Changing a nanobody against inorganic diphosphatase

The target is inorganic diphosphatase: MKNEIFPVVIETPKGSTEKYDFDKKAGYYKLSKILPAGMIFPYDFGFIPRTKGQDGDPLDMIVISEFKSFPGCMMDCRLLGAIKAEQGRSGDKLIRNDRYLSIPVYSRNFRKLNAIEEISKSMITELEDFFINYNKAEGKIFKILGTLDRNSAIKQIKFK

The starting nanobody, numbered sequentially like the target, is: EVQLVESGGGLVQAGGSLRLSCAASGFTFSNYFMDWYRQAPGKQRVVVASILSIEFARYSNSVKGRFTISRDNAKNTVYLQMNSLKPEDTAVYYCAAEHFFRSGEGPDYWGQGTQVTVSS

Backbone model:
Amino acid sequence: MKNEIFPVVIETPKGSTEKYDFDKKAGYYKLSKILPAGMIFPYDFGFIPRTKGQDGDPLDMIVISEFKSFPGCMMDCRLLGAIKAEQGRSGDKLIRNDRYLSIPVYSRNFRKLNAIEEISKSMITELEDFFINYNKAEGKIFKILGTLDRNSAIKQIKFK
Amino acid sequence: EVQLVESGGGLVQAGGSLRLSCAASGFTFSNYFMDWYRQAPGKQRVVVASILSIEFARYSNSVKGRFTISRDNAKNTVYLQMNSLKPEDTAVYYCAAEHFFRSGEGPDYWGQGTQVTVSS
């Protein structure tokens, strides 16, 4: 197995106007929020299992693909890098909460993408703007700090 | 009721092999990471291998290359093939399960453990 391949569990599929979170106590996915009118998740959004970020949750992953998935879908994904960010409410100390980027190993349309640097600037800006506006709608700040290349992102991903 | 039942432990000479099994019931097995932990006398319990799917297995440095974790979702069973055993592998081995959702708190369920003893 190559060191750039990671398991990803999807919580919120591409195109969703709603967000799901897994309720550990209840044992199923629950609707956690509805996005403002006209806002949709641009790609599948999920997490890398067995990781822990500074916010106490697993590390977040965006899966760029030609298809959409469903909540609870697990995929083998090839890591491209990460968008570095901090998140928190206005007036509070911001906490690192990066958005890792990957493609499914079975993707046909994106199979030649090998690094975050190869993703168009407009696409990265769209992703950054989505998360900025998404968080703003929740009363939160999402501050972009730059990007990480694949090797740097791999070093940040610690399994338990 | 959730149950994890380990088997296959025993006494073995250094350089030998053992295969541990853990039969699971009471939960949707395929939604869980399955782990093998071990605890040597007087030591902390530590993870030695973990598997979510056949393609996502992780090993501690002390067992990498010698131990192989696998799972059979149709039989709700996880295995640990232990080769080239060393006296320092002597421990109680525990099967554990953790849902793949966003908790980060460690395993949800534990087995009772099975003793592995490796003689010089």
């Amino acid at each position: 197995m190559k060191n750039e391949i990671f398991p990803v569990v999807i919580e919120t599929p591409k195109g969703s106007t709603e967000k799901y979170d897994f309720d550990k106590k209840a044992g199923y996915y629950k609707l956690s929020k509805i996005l403002p009118a006209g806002m949709i998740f641009p790609y599948d959004f999920g997490f890398i299992p067995r990781t822990k970020g500074q916010d106490g949750d697993p590390l977040d992953m965006i899966v760029i693909s030609e298809f959409k998935s469903f909540p609870g879908c697990m995929m083998d994904c090839r890591l491209l890098g990460a968008i570095k960010a901090e998140q928190g409410r206005s007036g509070d100390k911001l906490i690192r909460n990066d958005r890792y980027l990957s493609i499914p190993v079975y993707s046909r349309n994106f199979r030649k993408l090998n690094a975050i640097e190869e993703i168009s600037k407009s696409m990265i800006t769209e992703l950054e703007d989505f998360f900025i506006n998404y968080n703003k709608a929740e009363g939160k700040i999402f501050k972009i700090l730059g990007t990480l290349d694949r090797n740097s992102a791999i070093k940040q991903i610690k399994f338990k | 009721e959730v149950q994890l039942v380990e088997s296959g432990g025993g006494l073995v000479q250094a350089g030998g092999s053992l295969r541990l099994s853990c039969a699971a019931s009471g939960f949707t097995f395929s939604n869980y990471f399955m782990d093998w932990y071990r605890q040597a006398p007087g030591k902390q319990r530590v993870v030695v291998a973990s598997i979510l799917s056949i393609e996502f297995a992780r090993y501690s440095n002390s067992v990498k290359g010698r131990f192989t974790i696998s799972r059979d979702n149709a039989k709700n069973t996880v295995y640990l093939q232990m080769n080239s055993l060393k006296p320092e592998d002597t421990a109680v081995y525990y099967c554990a399960a953790e849902h793949f959702f966003r908790s980060g708190e460690g395993p949800d369920y534990w087995g009772q453990g099975t003793q592995v003893t490796v003689s010089s």

All structures and outcomes here are computed rather than measured, so real binding may differ.

Trial 1. Does Ser53Leu/Glu55Trp weaken or strengthen binding? In the binder's CDR2 loop, Ser53 grazes target Met74, and Glu55 only brushes target Met1 and Asp76.

Prediction: Binding weakens, so the start remains the parent, the best design so far and the basis for the next trial. The variant has no reliable placement on the target. Added bulk may be responsible, but neither change can be singled out.

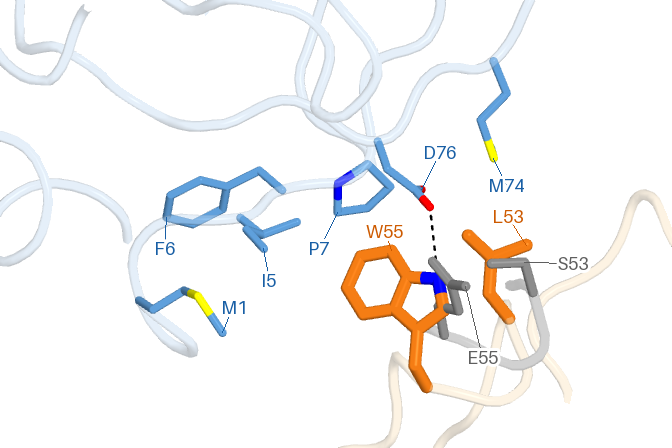
Ser53Leu/Glu55Trp, with old side chains in gray, new ones in orange, and target residues including Met1, Met74 and Asp76 in blue. Only one of the repeated predictions is pictured each time, with dashes for its possible hydrogen bonds; the text goes by what most predictions agree on, which may be fewer bonds.

Trial 2. What happens to binding if we go with Phe100Tyr/Phe101Ala? In the binder's CDR3, Phe100 rests on target Val9 and Phe101 on target Phe22.

Prediction: It improves, and both changes carry forward. Tyr100 keeps Val9, adds target Gly72 and Met74, and hydrogen-bonds to the Gly72 backbone. Ala101 still touches Phe22, though binder Arg102 loses contact with target Phe47. The new hydrogen bond, relief of crowding at 101, or both could account for the gain.

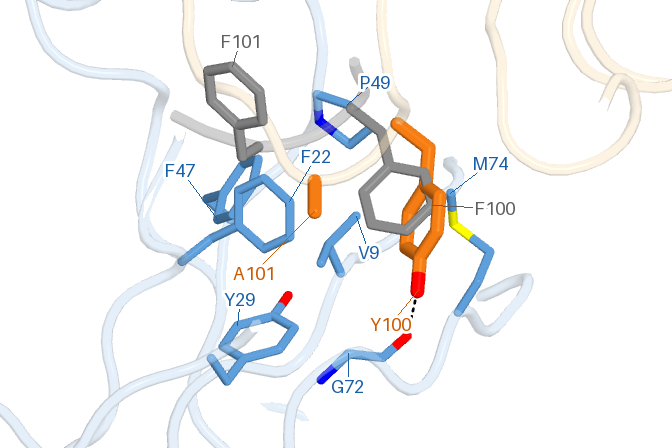
Phe100Tyr/Phe101Ala with target Val9, Phe22, Gly72 and Met74.

Trial 3. Could you say whether Leu52Val/Glu98Asp is favourable for binding? Binder Leu52 lies against target Met74, while Glu98 in CDR3 leans on target Arg50 and forms a salt bridge with it.

Prediction: No, it is strongly unfavourable, and the parent stays. No dependable bound structure emerges. Both side chains become shorter, and one possibility is that aspartate, despite keeping the charge, cannot reach Arg50 well.

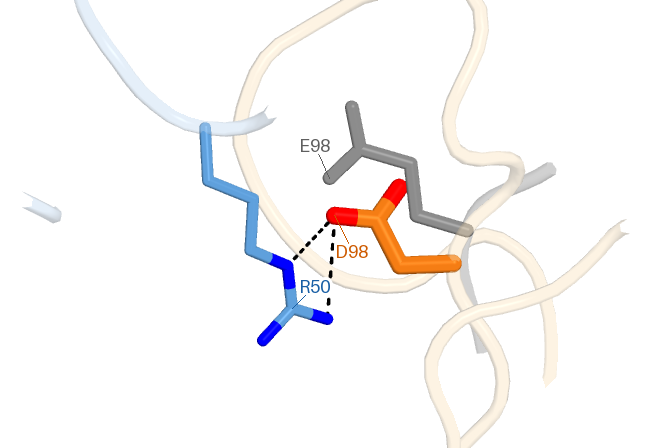
Glu98Asp beside target Arg50.

Trial 4. In your opinion, does Phe33Tyr/Phe56Tyr push affinity up or down? Phe33 in the binder's CDR1 sits on target Pro49 and Arg50, and Phe56 in CDR2 on target Met1 and Pro7.

Prediction: Neither direction, it seems, and the parent is kept. Tyr33 has the same partners as before. Tyr56 keeps Pro7, trades Met1 for target Met74 and Asp76, and hydrogen-bonds to Asp76. An extra hydrogen bond need not bring a net gain, since polar groups give up water to form it.

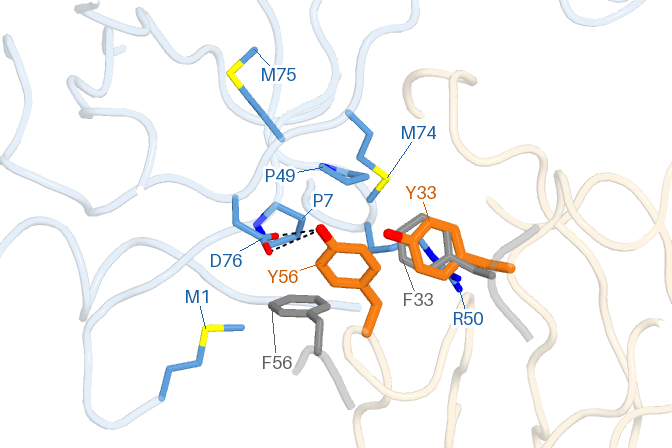
Phe33Tyr/Phe56Tyr with target Pro7, Pro49, Arg50, Met74 and Asp76.

Trial 5. Is binding diminished in the Tyr100Thr variant? Binder Tyr100 touches target Val9, Gly72 and Met74 and hydrogen-bonds to the Gly72 backbone.

Prediction: No, it is about the same, and Tyr100 stays. Thr100 retains only the Met74 contact. The ring and its hydrogen bond therefore look dispensable, which hints, without proving it, that the change at 101 mattered in trial 2.

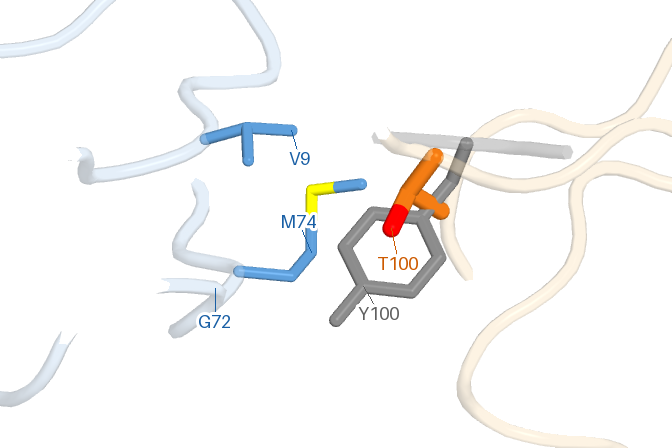
Tyr100Thr with target Val9, Gly72 and Met74.

Trial 6. Following Phe33Tyr alone, how does the binder compare with the parent? The change adds a hydroxyl to the ring lying on target Pro49 and Arg50.

Prediction: It binds far worse, and the change is dropped. The binder finds no convincing position. The hydroxyl may be hard to accommodate here, yet it is tolerated alongside Phe56Tyr in trial 4, a difference the contacts do not explain.

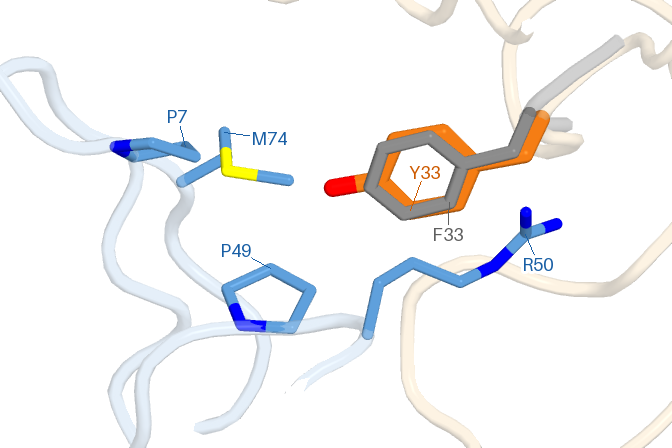
Phe33Tyr with target Pro7, Pro49, Arg50 and Met74.

Trial 7. Does Phe33Lys/Ser50Glu weaken or strengthen binding? Binder Phe33 covers target Pro49 and Arg50, while binder Ser50, in CDR2, makes only light contact with that arginine in this parent.

Prediction: It weakens greatly, and the parent stands. With no trustworthy complex to inspect, we can only infer a cause: lysine removes the ring and brings positive charge near Arg50, which the added glutamate apparently cannot offset.

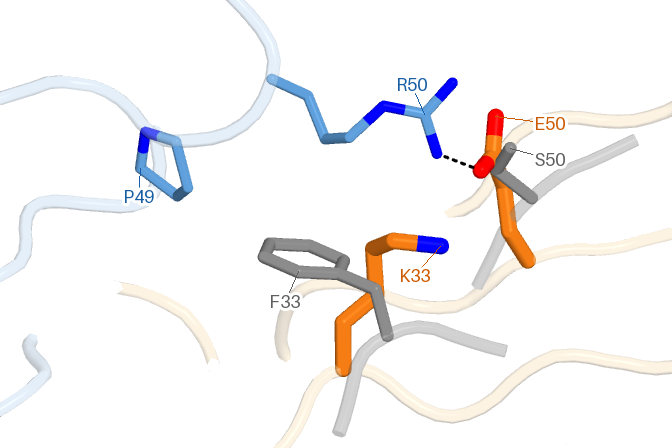
Phe33Lys/Ser50Glu beside target Pro49 and Arg50.

Trial 8. What happens to binding with Phe33Asp? Here a short acidic side chain replaces the binder's ring on target Pro49 and Arg50.

Prediction: Binding gets much weaker, so Phe33 remains. Again the bound arrangement is uncertain. A charge complementary to Arg50 seems a poor substitute for a broad nonpolar face against the proline and arginine.

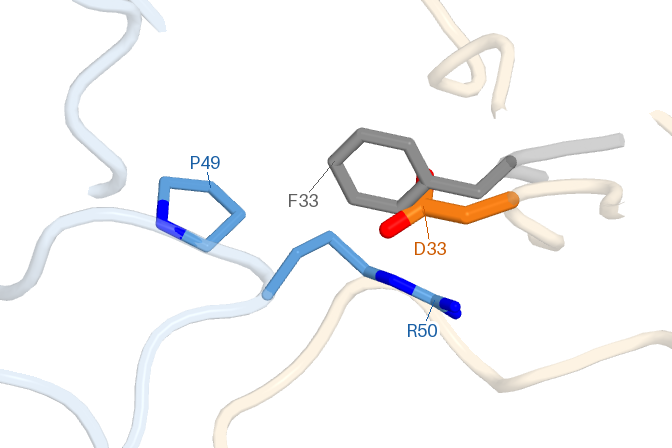
Phe33Asp beside target Pro49 and Arg50.

Trial 9. Would you call Glu55Phe a favourable change? In the parent, binder Glu55 sits close to target Asp76, and both carry negative charge.

Prediction: Yes, highly favourable, and this becomes the parent. Phe55 nestles against target Ile5, Asp76 and Val105. The change probably both removes repulsion and covers a hydrophobic patch. Tryptophan at this position in trial 1 may be too large, or may be undermined by the accompanying Ser53Leu.

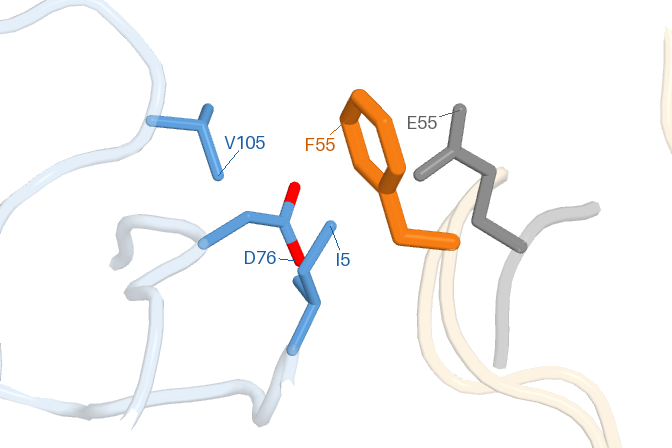
Glu55Phe with target Ile5, Asp76 and Val105.

Trial 10. Do you think Leu52Trp/Phe56Met moves affinity up or down? Binder Leu52 now touches target Pro7 and Arg50, and binder Phe56 touches target Phe6, Pro7 and Phe159.

Prediction: Down, by a wide margin, and neither change is kept. Trp52 meets target Met74 instead, and Met56 loses Phe159. Binder Phe33 and Glu98 gain packing on Pro7 and Arg50 respectively, but binder Ser50 loses its hydrogen bond to Arg50 and Phe55 leaves target Val105. The bulky tryptophan may displace its neighbours, though losing the ring at 56 could also matter.

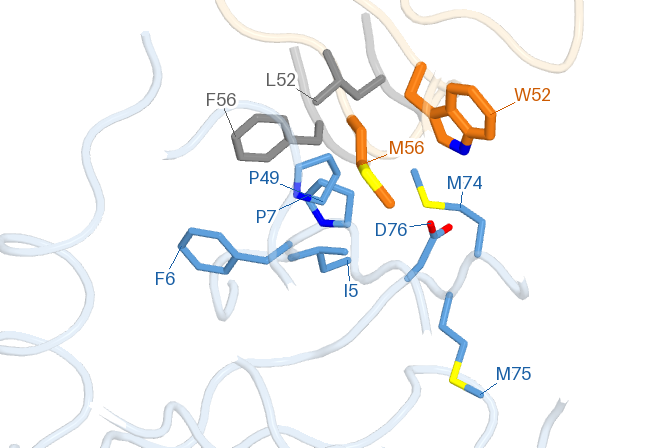
Leu52Trp/Phe56Met with target Phe6, Pro7 and Met74.

Trial 11. Is binding diminished in the Ser50Trp/Leu52Tyr variant? Binder Ser50 hydrogen-bonds to target Arg50, and Leu52 rests on target Pro7 and Arg50.

Prediction: Yes, diminished, and the parent is retained. Trp50 lies against target Arg50 and Phe159, Tyr52 meets target Met74, and binder Glu98 gains a salt bridge to target Lys160. However, binder Ser53 loses its hydrogen bond to target Asp76, and binder Phe55 and Phe56 lose target Val105 and Phe6 respectively. Two large rings seem to unseat the rest of CDR2.

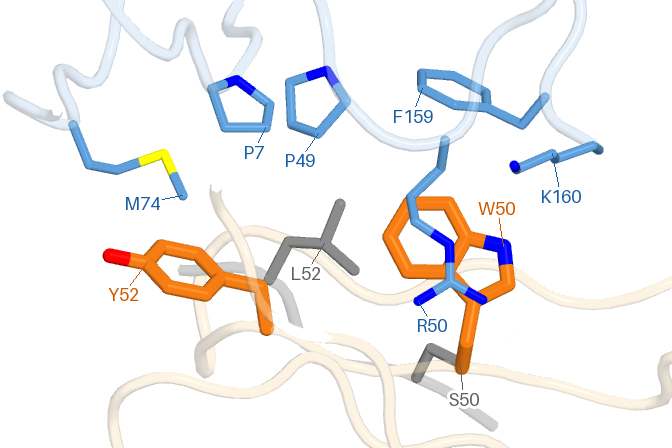
Ser50Trp/Leu52Tyr with target Pro7, Arg50, Met74, Phe159 and Lys160.

Trial 12. Following Phe55Arg/Phe56Met, how does binding compare with the parent's? Binder Phe55 contacts target Ile5, Asp76 and Val105, and its neighbour Phe56 contacts target Phe6, Pro7 and Phe159.

Prediction: It is worse, and the variant is set aside. Arg55 forms a salt bridge with Asp76 but gives up the ring's packing, and Met56 keeps only Pro7. Binder Leu52 loses target Pro7 and Arg50, and binder Ser53 no longer bonds to Asp76. One charge pair apparently cannot repay these losses.

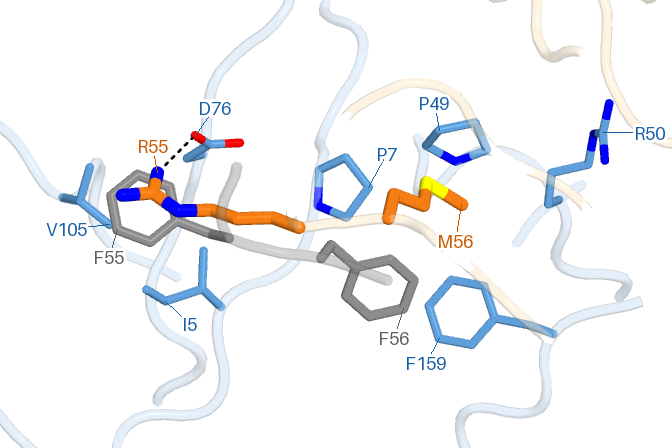
Phe55Arg/Phe56Met with target Ile5, Pro7, Asp76, Val105 and Phe159.

Trial 13. Does Phe33Glu weaken or strengthen binding? The binder's ring on target Pro49 and Arg50 gives way to an acid with more reach than aspartate.

Prediction: It weakens sharply, and Phe33 stays. Glu33 makes a salt bridge with Arg50, but the binder shifts, and that arginine loses its salt bridge to binder Asp35, its hydrogen bond to Ser50 and its contact with Leu52. Binder Arg58 gains a hydrogen bond to the backbone of target Lys160 but comes near the like-charged Arg50. The new pairing seems to cost an existing network.

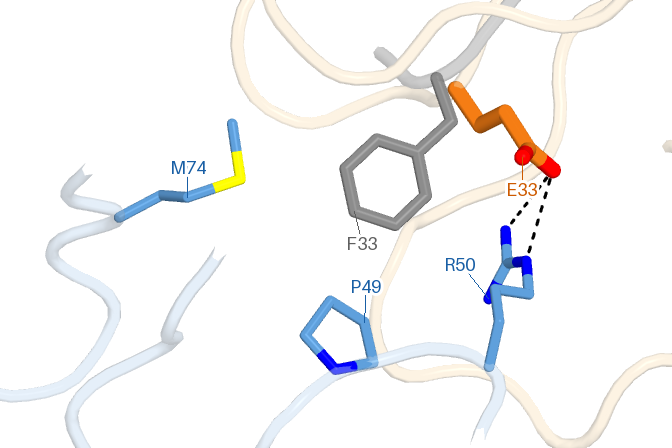
Phe33Glu with target Pro49, Arg50 and Met74.

Trial 14. What happens if we go with Arg58Lys/Ala101Pro? Arg58 in the binder's CDR2 leans on target Phe159, and Ala101 on target Phe22.

Prediction: Binding gets weaker, so the parent continues. Lys58 and Pro101 keep the same partners, so the contacts offer no explanation. Proline might constrain CDR3 awkwardly, or lysine might cover an aromatic ring less well than arginine does.

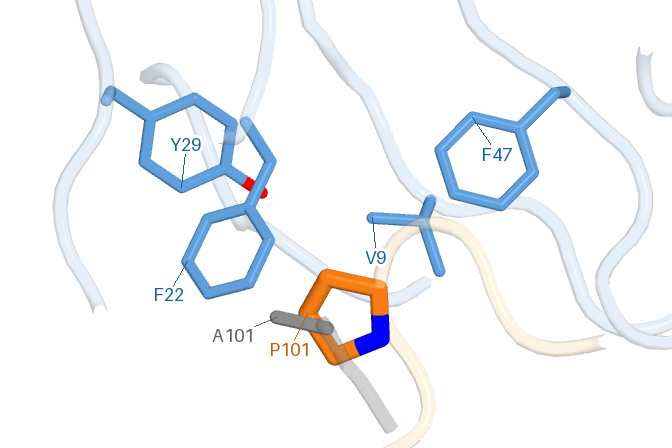
Ala101Pro with target Val9, Phe22, Tyr29 and Phe47.

Trial 15. Could you say whether Leu52Ala/Phe55Tyr is favourable? Binder Leu52 sits against target Pro7 and Arg50, and Phe55 against target Ile5, Asp76 and Val105.

Prediction: It is neutral, and the parent is unchanged. Ala52 keeps only Pro7, while Tyr55 preserves the ring's contacts. Position 52 seems to tolerate a small residue here, which casts suspicion on Glu98Asp in trial 3, although that trial has a different parent.

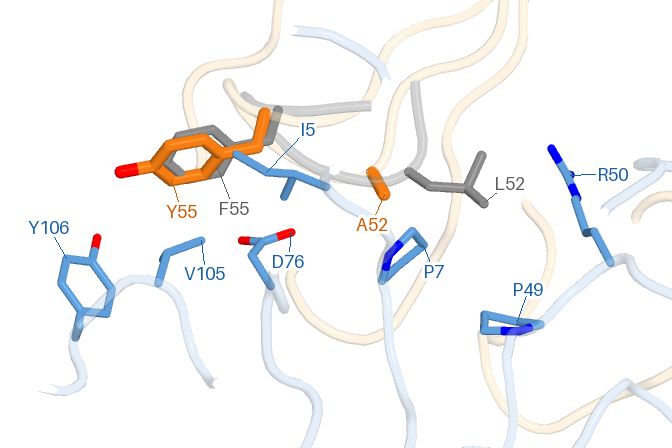
Leu52Ala/Phe55Tyr with target Ile5, Pro7, Arg50, Asp76 and Val105.

Trial 16. In your view, does Gly104Ala push affinity up or down? Gly104 in the binder's CDR3 scarcely reaches target Lys160.

Prediction: Neither, it seems, so Gly104 stays. Ala104 touches Lys160 and hydrogen-bonds to it through its own backbone. These contacts may be worth little because a lysine in a loop is often mobile and exposed to water.

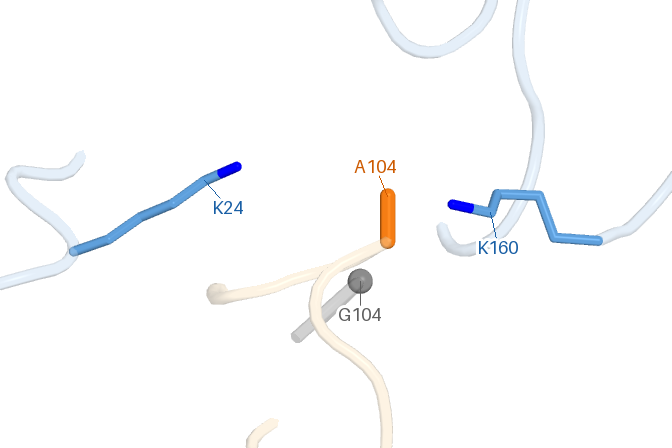
Gly104Ala with target Lys24 and Lys160.

Trial 17. Is binding diminished in the Ala101Leu/Glu105Ser variant? Binder Ala101 touches target Phe22, while Glu105, also in CDR3, has no consistent partner on the target.

Prediction: No, it is enhanced, and both changes are kept. Leu101 holds Phe22 and extends to target Tyr29 and Gly72, while Ser105 just brushes target Lys24. Leucine may fill this aromatic patch better than alanine, but a contribution from Glu105Ser cannot be excluded.

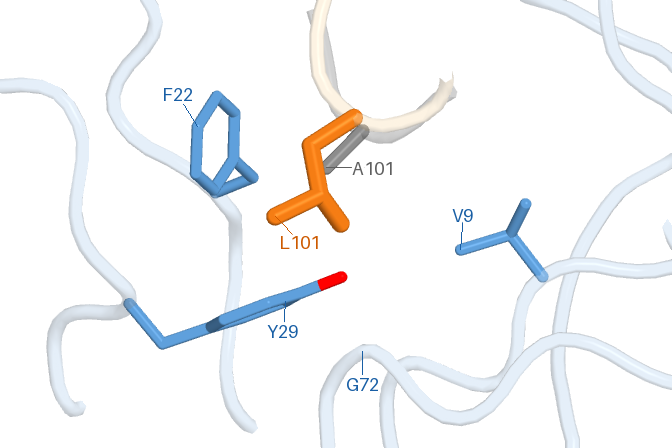
Ala101Leu with target Val9, Phe22, Tyr29 and Gly72.

The best design of the series carries Glu55Phe/Phe100Tyr/Phe101Leu/Glu105Ser and has a confidently modelled interface. Predicted to bind far better than the start, its sequence is: EVQLVESGGGLVQAGGSLRLSCAASGFTFSNYFMDWYRQAPGKQRVVVASILSIFFARYSNSVKGRFTISRDNAKNTVYLQMNSLKPEDTAVYYCAAEHYLRSGSGPDYWGQGTQVTVSS

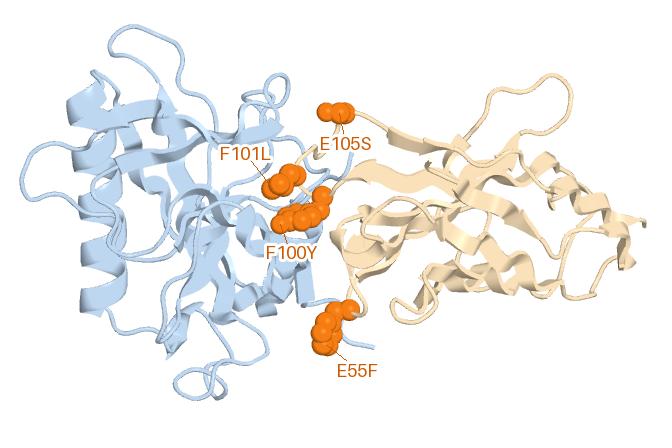
The whole final complex, with the target in pale blue, the binder in pale orange and side chains that differ from the start as orange spheres.

Against this target, the predictions favour a binder that surrounds target Arg50, with salt bridges from Asp35 and Glu98, a hydrogen bond from the small Ser50, and the ring of Phe33, which also covers target Pro49 and Met74. In CDR2, they favour phenylalanine or tyrosine at 55 over target Ile5 and Val105, an aromatic ring at 56 against target Pro7, Ser53 bonded to target Asp76, and Arg58 on target Phe159. Binder position 52 accepts leucine or alanine, and 100 accepts tyrosine or threonine. Leucine at 101, tested together with Ser105, suits target Phe22 and Tyr29.

The predictions argue against a charge or a lone change to tyrosine at binder position 33, and against glutamate at 55. On the less certain evidence of paired changes, they also disfavour large rings at 50 and 52, methionine at 56, a shortened acid at 98 and proline at 101. Above all, they favour preserving the aromatic packing and the network around target Arg50 over trading either for a new salt bridge.